The target is a VapC-family toxin of a type II toxin-antitoxin system from Sphingomonadales, and the sequence below may be only one domain of it. VapC toxins are typically ribonucleases held in check by a partner antitoxin.

Target sequence: MKLVDTSVVVKWFVAEAGQAEAELLIGEPLAAPDLLVVEVSNALWKKWRKRELEREHATTAQTMVGSFVELRPSRPFAEQALAIAFELGHPVYDCFYLAMSESLDVPIVTADARLKARCKGTRFERLLEVLR

The binder is a 94-residue helical minibinder. Starting design: SLEERVERLIKKILLFAYQAVMERAKNGKIDEEELLRKYAKALNFSDEELKILKKLFKLFYEALKKDLEEFKEFVESLKDNIYEEIKEFFEKND

Predicted complex (target, then binder):
């Protein structure tokens, strides 16, 4: 099982660089904290605002996320996520993924190389796989 | 495994169906040949997988014509509707 974040999930629904690489993941068991839906919704809204996506496309993609990714409650990870955010000096949203990844001992696949770089030299570095 | 190949192809078909519904919403109609040309490469459909998609197109065509709310309900049931067709197709070609 692997965790996926918004940077991966959006590539399934919006034709952009890395879509083919992100597609290779959909055959695997995938999970995420359910805050993923909030983050994906915001990312799709930004695409719409930039005229890169129609409103109906964004709405439909949002409803389909759970068909590809097992969405688990975020709340049980909240204390651990906040502690990680303090430790890293990093916004708490990504730290929910780190908390869940550490708790389940499963990797996170991300298309955001900056997240992996932020975790360099920490115990979280080994948990992150950058989408190629 | 066979199950992983089946699940992956189902999810690719769901993404293809998503694109078809969006094209219908934009253009008022579905053009199967145009959709296949446009999305086969973008979603990494192999020639074998394209044969399966074309065979199954009639089975999900009515869902592609539905309103967005009815399409959401269909997506939840799509696996059960086409799973055995896809499984049998891979078994025949293995």
């Amino acid at each position: 099982m692997k965790l996926v974040d918004t940077s991966v999930v959006v590539k399934w629904f919006v034709a952009e660089a890395g879509q083919a690489e992100a597609e290779l993941l959909i055959g695997e068991p995938l999970a995420a904290p359910d805050l993923l839906v909030v983050e994906v919704s915001n990312a799709l809204w930004k695409k719409w605002r930039k005229r890169e996506l129609e409103r109906e496309h964004a709405t439909t993609a949002q409803t389909m996320v759970g068909s590809f990714v097992e969405l688990r409650p975020s709340r049980p990870f909240a204390e651990q996520a906040l502690a990680i955010a303090f430790e890293l000096g990093h916004p708490v949203y990504d730290c929910f993924y780190l908390a869940m990844s550490e708790s389940l001992d499963v990797p996170i696949v991300t298309a955001d190389a900056r997240l992996k770089a932020r975790c360099k030299g920490t115990r979280f570095e080994r948990l992150l796989e950058v989408l190629r | 495994s066979l199950e992983e190949r089946v699940e992956r192809l189902i999810k690719k078909i769901l993404l293809f169906a998503y694109q078809a519904v969006m094209e219908r919403a934009k253009n008022g109609k579905i053009d199967e040949e145009e959709l296949l040309r446009k999305y086969a490469k973008a979603l990494n459909f192999s020639d074998e997988e394209l044969k399966i998609l074309k065979k199954l197109f009639k089975l999900f065509y009515e869902a592609l014509k539905k309103d967005l709310e009815e399409f959401k309900e269909f997506v939840e049931s799509l696996k059960d509707n086409i799973y055995e067709e896809i499984k049998e197709f891979f078994e025949k070609n293995d």

The site on the target combines greasy side chains (W12, F13, I26, M64, F68), a polar stretch (H57, T60, T63) and acidic residues (E23, E28, E56). Binder helix 1 supplied most of the starting contacts. Its L15 packed against W12, F13, I26 and F68 of the target, and its Y18 against F13, H57, T60, A61 and M64. Binder helix 4 added lighter contacts through L68, F71 and K72. All structures and binding effects described here were computed by prediction models; none was measured in a laboratory.

### Mutant 1: L15->N/Y18->Q

This mutant replaced two helix 1 residues, L15->N/Y18->Q. Predicted affinity was lower, and the starting design remained the current lead. L15 had packed on the target's W12, F13, I26 and F68; Y18 had packed on five residues and hydrogen-bonded to the backbone of H57. With both changed, the model gave no reliable placement of the binder. Probably the smaller, polar side chains could not replace the lost greasy contact, though the pair cannot be separated.

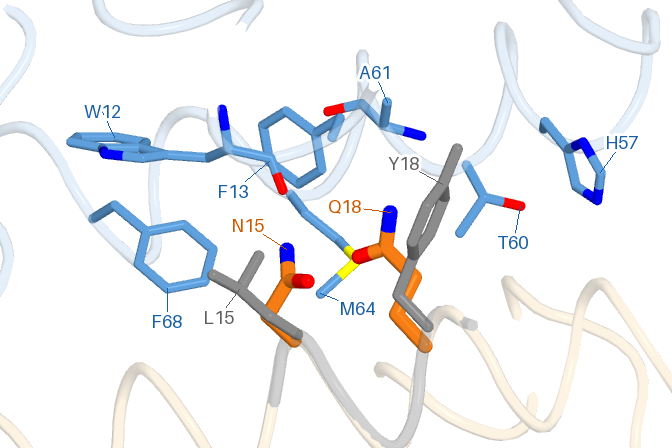
Close-up of L15->N/Y18->Q laid onto the earlier design's pose, with old side chains gray, new ones orange and target residues, including W12, F13, H57 and F68, blue. In every panel, a dashed line is a polar contact in that particular model; some don't hold up in repeat predictions, and the text doesn't count them.

### Mutant 2: K11->N/Y18->W

Two helix 1 positions changed here, K11->N/Y18->W. The mutant was predicted to bind more weakly, so neither edit was kept. K11 had packed on the target's I26 and F68 and hydrogen-bonded to the backbone of I26, while Y18 sat among F13, H57, T60, A61 and M64. The new complex could not be placed with confidence. Tryptophan is aromatic but bulkier than tyrosine, and asparagine is shorter than lysine and uncharged; either change may have hurt.

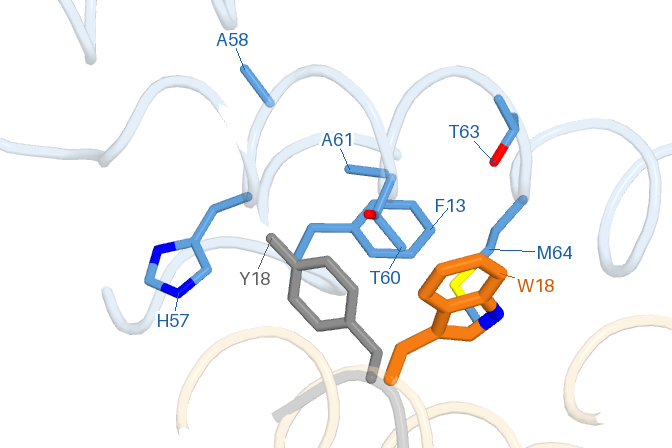
Close-up of Y18->W laid onto the earlier design's pose, with target residues F13, H57, T60, A61 and M64 among those drawn.

### Mutant 3: M22->I/K72->R

This mutant paired M22->I in helix 1 with K72->R in helix 4. Predicted binding was essentially unchanged, and the current lead stayed as it was. I22 kept M22's packing on the target's H57 but lost that on T60. R72 packed on T60, where K72 had packed on T63, and K11 lost its hydrogen bond to the backbone of I26. Both edits were conservative, swapping greasy for greasy and positive for positive, which may be why little changed.

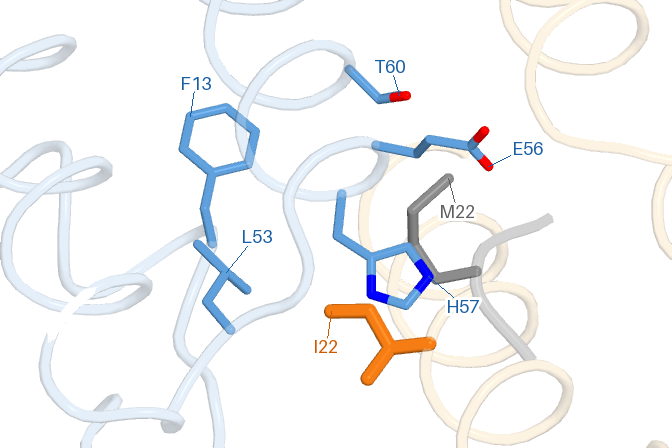
Close-up of M22->I, with target residues F13, L53, E56, H57 and T60 drawn.

### Mutant 4: K26->Y/L68->Q

The edits were K26->Y, near the end of helix 1, and L68->Q in helix 4. Together they left predicted affinity about where it had been, and they were not carried forward. K26 had no steady contact with the target, and Y26 made only a passing one with E52. L68 had packed on T60; Q68 instead hydrogen-bonded to T60 and to the backbone of E56. Elsewhere, R8 lost its salt bridge with E23 and K11 lost its contacts with I26. These losses may have offset the new polar contacts.

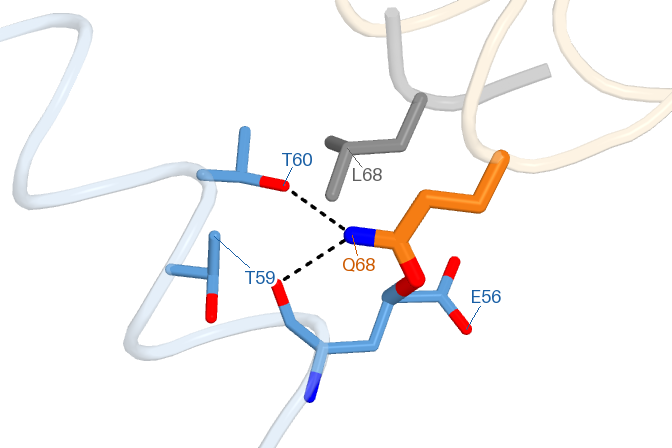
Close-up of L68->Q, with target residues E56, T59 and T60 drawn.

### Mutant 5: Q19->K

A single edit, Q19->K, was made in the middle of helix 1. Predicted affinity rose, and the mutant became the current lead. The binder's Q19 had merely grazed the target's F13. K19 formed a salt bridge with E23 and a hydrogen bond to the backbone of W12. R8 lost its own salt bridge with E23, so part of the change was a handover between binder residues. The likely reason for the gain is that a positive side chain suits this acidic spot better than a neutral one.

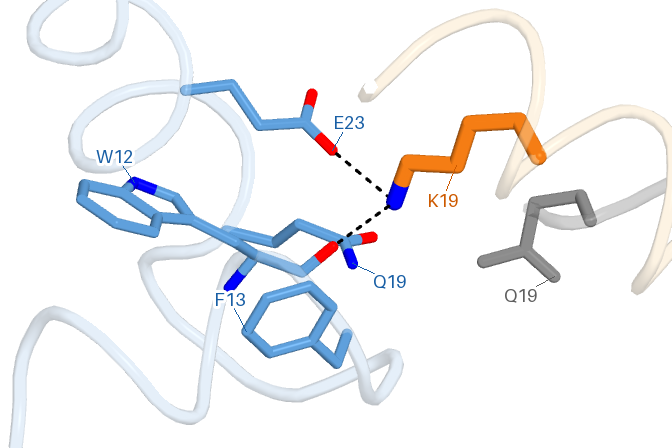
Close-up of Q19->K, with target residues W12, F13, Q19 and E23 drawn.

### Mutant 6: K11->M/L43->E

This mutant combined K11->M in helix 1 with L43->E in the loop that follows helix 2 in the chain. Predicted binding was much weaker, and the current lead was retained. K11 had packed on the target's I26 and F68 and hydrogen-bonded to the backbone of E28; L43 had packed on E23. No dependable pose emerged for the new pair. Methionine cannot make lysine's hydrogen bond, and glutamate brings a negative charge towards E23, but the result does not show which mattered more.

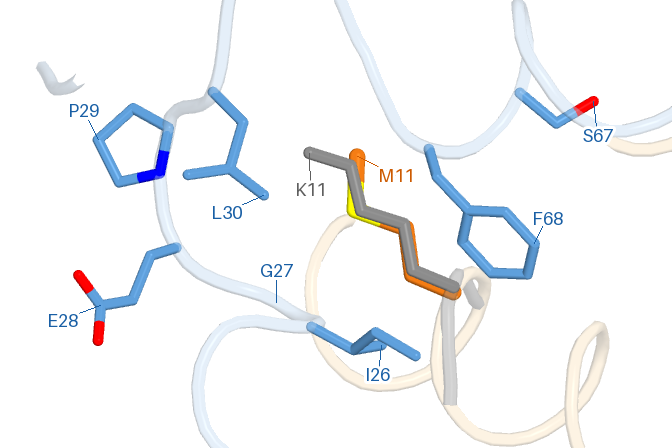
Close-up of K11->M, with target residues I26, G27, E28, P29, L30, S67 and F68 drawn.

### Mutant 7: V21->M/M22->V

Two neighbours in helix 1 changed, V21->M/M22->V. The mutant was predicted to bind more tightly and replaced the current lead. V21 had only brushed the target's H57, whereas M21 packed on both H57 and T60. V22 kept the packing on H57 but gave up M22's contact with L53. Y18 also gained packing on H57. A longer, flexible side chain at 21 plausibly covers more of this surface, although the edits were tested only together.

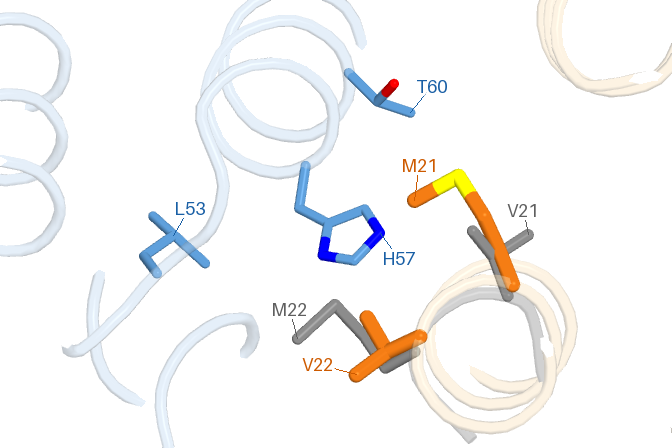
Close-up of V21->M/M22->V, with target residues L53, H57 and T60 drawn.

### Mutant 8: A25->G

The edit A25->G removed a methyl group near the end of helix 1. Predicted binding held level, and alanine was kept. A25 had made only slight contact with the target's H57, and G25 made no steady contact at all. With so little touching the target to begin with, there was probably little to lose.

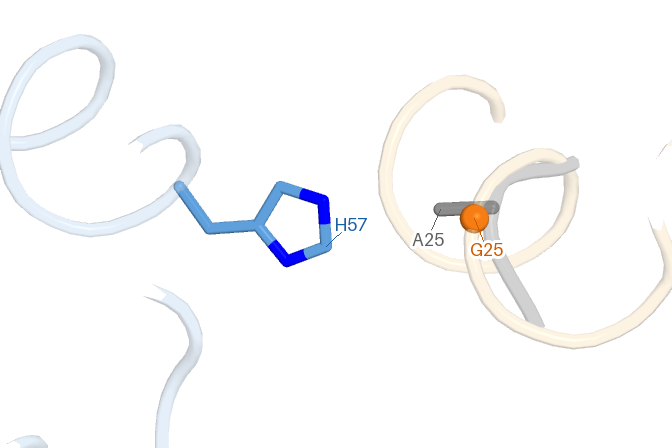
Close-up of A25->G, with target residue H57 drawn.

### Mutant 9: K72->G

In helix 4, K72->G stripped away a long charged side chain. The edit made no real difference to predicted affinity, and the current lead stood. K72 had lightly touched the target's E56 and T60; G72 lightly touched T60 and T63. The lysine seems to have contributed little here, in keeping with the neutral result when arginine took this position alongside another edit.

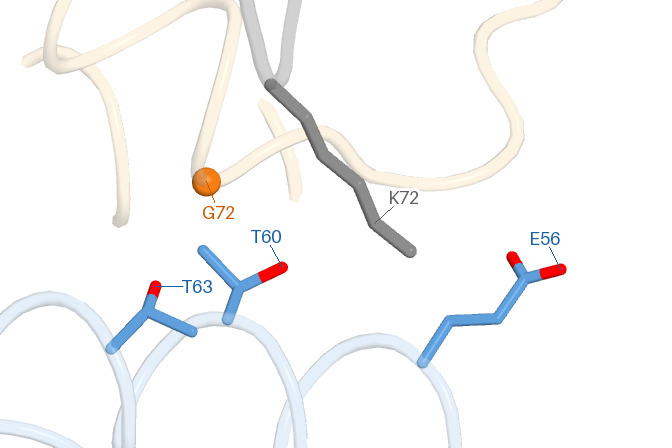
Close-up of K72->G, with target residues E56, T60 and T63 drawn.

### Mutant 10: L68->I

This mutant carried L68->I in helix 4. Predicted affinity neither rose nor fell appreciably, so leucine remained. Both side chains packed on the target's E56, and nearby F71 gained packing on T60. Leucine and isoleucine are similar in size and greasiness, which probably explains the match.

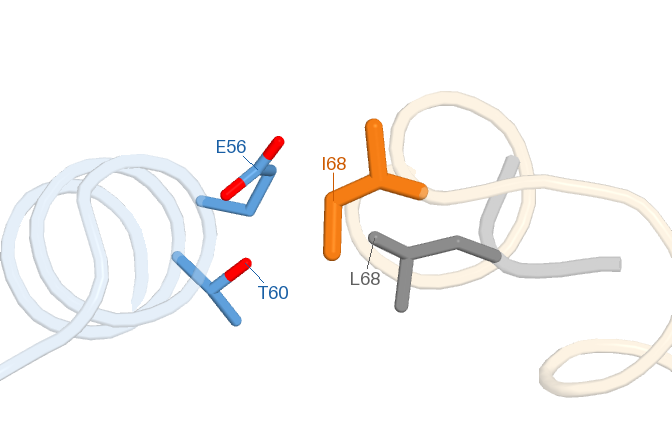
Close-up of L68->I, with target residues E56 and T60 drawn.

### Mutant 11: L43->E

Here L43->E was tested alone. It was predicted to diminish binding, and it was not carried forward. L43 had packed on the target's E23, but E43 made no steady contact. L15 lost its packing on F13 while gaining some on E23, and K19 lost its hydrogen bond to the backbone of W12. Repulsion between two negative side chains is a reasonable explanation.

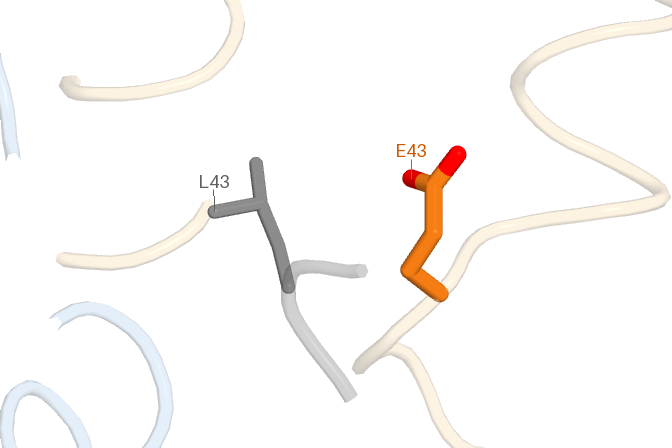
Close-up of L43->E, with the old binder laid onto the new pose and no target residue close enough to be drawn.

### Mutant 12: K12->D

The edit K12->D reversed a charge in helix 1. Predicted affinity was far lower, and the current lead was unchanged. The direct contacts do not account for this, since both K12 and D12 only skimmed the target's I26. Elsewhere, K11 lost its hydrogen bond to the backbone of E28, and K19 lost its own to the backbone of W12. A negative charge near the target's acidic E23 and E28 may be unfavourable even without direct contact.

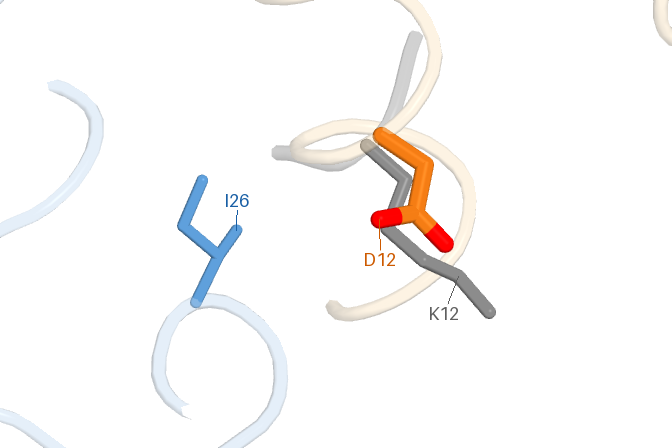
Close-up of K12->D, with target residue I26 drawn.

### Mutant 13: Y18->R

Y18->R was made on its own in helix 1. The model predicted a large loss of binding, and tyrosine stayed. Y18 had packed on the target's F13, H57, A61 and M64 and hydrogen-bonded to the backbone of F13. With arginine there, the binder could not be placed reliably. A charged side chain is probably a poor substitute for an aromatic ring in such a largely greasy setting.

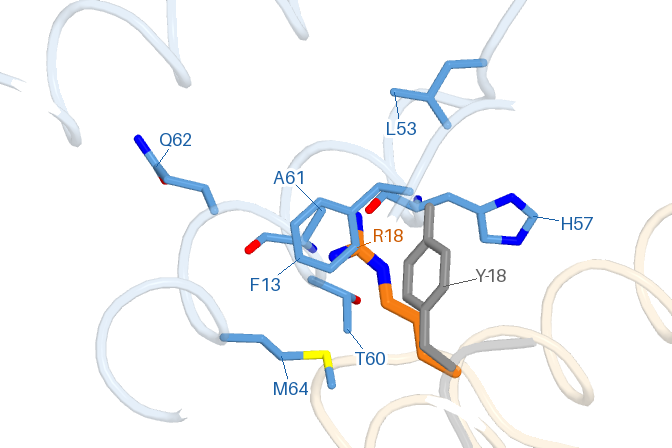
Close-up of Y18->R laid onto the earlier design's pose, with target residues F13, L53, H57, A61 and M64 among those drawn.

### Mutant 14: Y18->R/L43->Q

This mutant joined Y18->R in helix 1 to L43->Q in the loop. It was predicted to bind far more weakly, and neither edit was adopted. Y18's contacts were those just described, and L43 had packed on the target's E23. Again the predicted pose was untrustworthy. Y18->R alone had already been predicted to be very damaging, so the effect of glutamine at 43 cannot be read from this result.

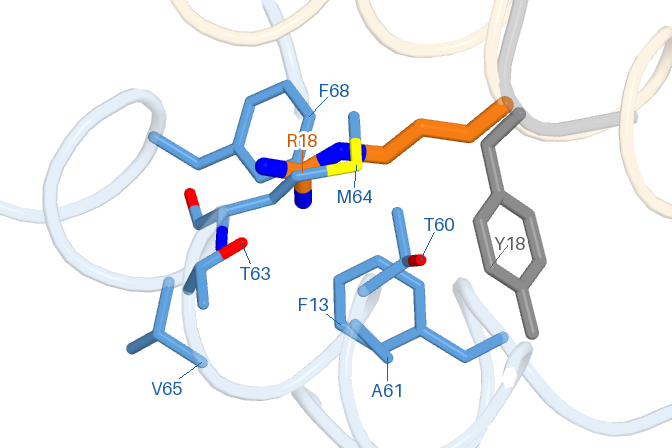
Close-up of Y18->R laid onto the earlier design's pose, with target residues F13, T60, A61, M64 and F68 among those drawn.

### Mutant 15: L68->H/V75->I

Both edits lay in helix 4: L68->H/V75->I. Together they were predicted to boost binding, and the mutant became the current lead. H68 kept L68's packing on the target's E56 and added hydrogen bonds to T60 and to the backbone of E56. I75 packed on M64, which V75 had scarcely reached. Polar contact at 68 and extra greasy bulk at 75 both look favourable, but their shares cannot be separated.

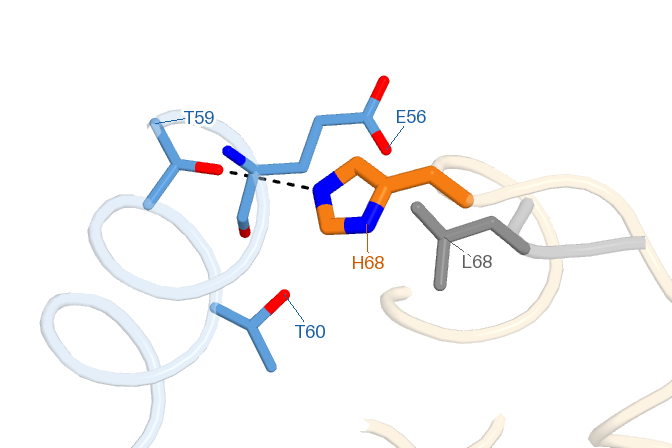
Close-up of L68->H, with target residues E56, T59 and T60 drawn.

### Mutant 16: K11->W/V22->Q

The edits K11->W/V22->Q both fell in helix 1. Predicted binding was far weaker, and the current lead held. W11 packed widely, on the target's W12, L25, I26, G27, L30 and F68, but lacked K11's hydrogen bond to the backbone of E28. Q22 still packed on H57 and gained a hydrogen bond to the backbone of F13, while K19 lost its bond to the backbone of W12. The contacts, more gained than lost, do not explain so large a drop.

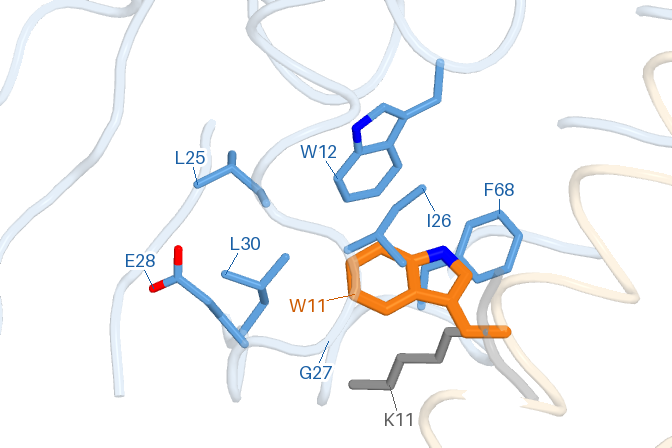
Close-up of K11->W, with target residues W12, I26, G27, E28 and F68 among those drawn.

### The final design

The best design was mutant 15, which carried Q19->K, V21->M/M22->V and L68->H/V75->I. Its predicted affinity was far higher than that of the starting design, and its interface was modelled with confidence.

Final design: SLEERVERLIKKILLFAYKAMVERAKNGKIDEEELLRKYAKALNFSDEELKILKKLFKLFYEALKKDHEEFKEFIESLKDNIYEEIKEFFEKND

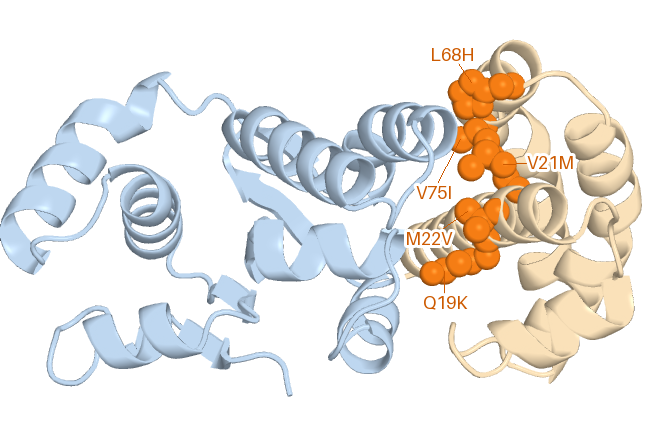
The whole final complex, with the target pale blue, the binder pale orange and the side chains that differ from the start shown as orange spheres.

### What this target wants from a binder

The predictions favor a helix 1 that sets a greasy, aromatic core against the target and surrounds it with positive charge. Y18 is the clearest anchor: arginine alone was predicted to be very damaging, and glutamine and tryptophan each appeared in a weaker pair. L15 probably needs to stay greasy, though it was tested only alongside a change at Y18.

Lysine at 19 is well supported, since it was tested alone and met the target's E23. Lysine also looks best at 11, where every replacement came in a weaker pair. At 12, a negative charge should be avoided. The same holds at loop position 43, where leucine was favored over glutamate.

Methionine at 21 with valine at 22 was favored as a pair. In helix 4, position 68 tolerated isoleucine, and histidine there was favored together with isoleucine at 75. Positions 25 and 72 appear to matter little, leaving them open to changes made for other reasons. Finally, the tryptophan mutant at 11 is a caution that wider packing need not bring stronger predicted binding.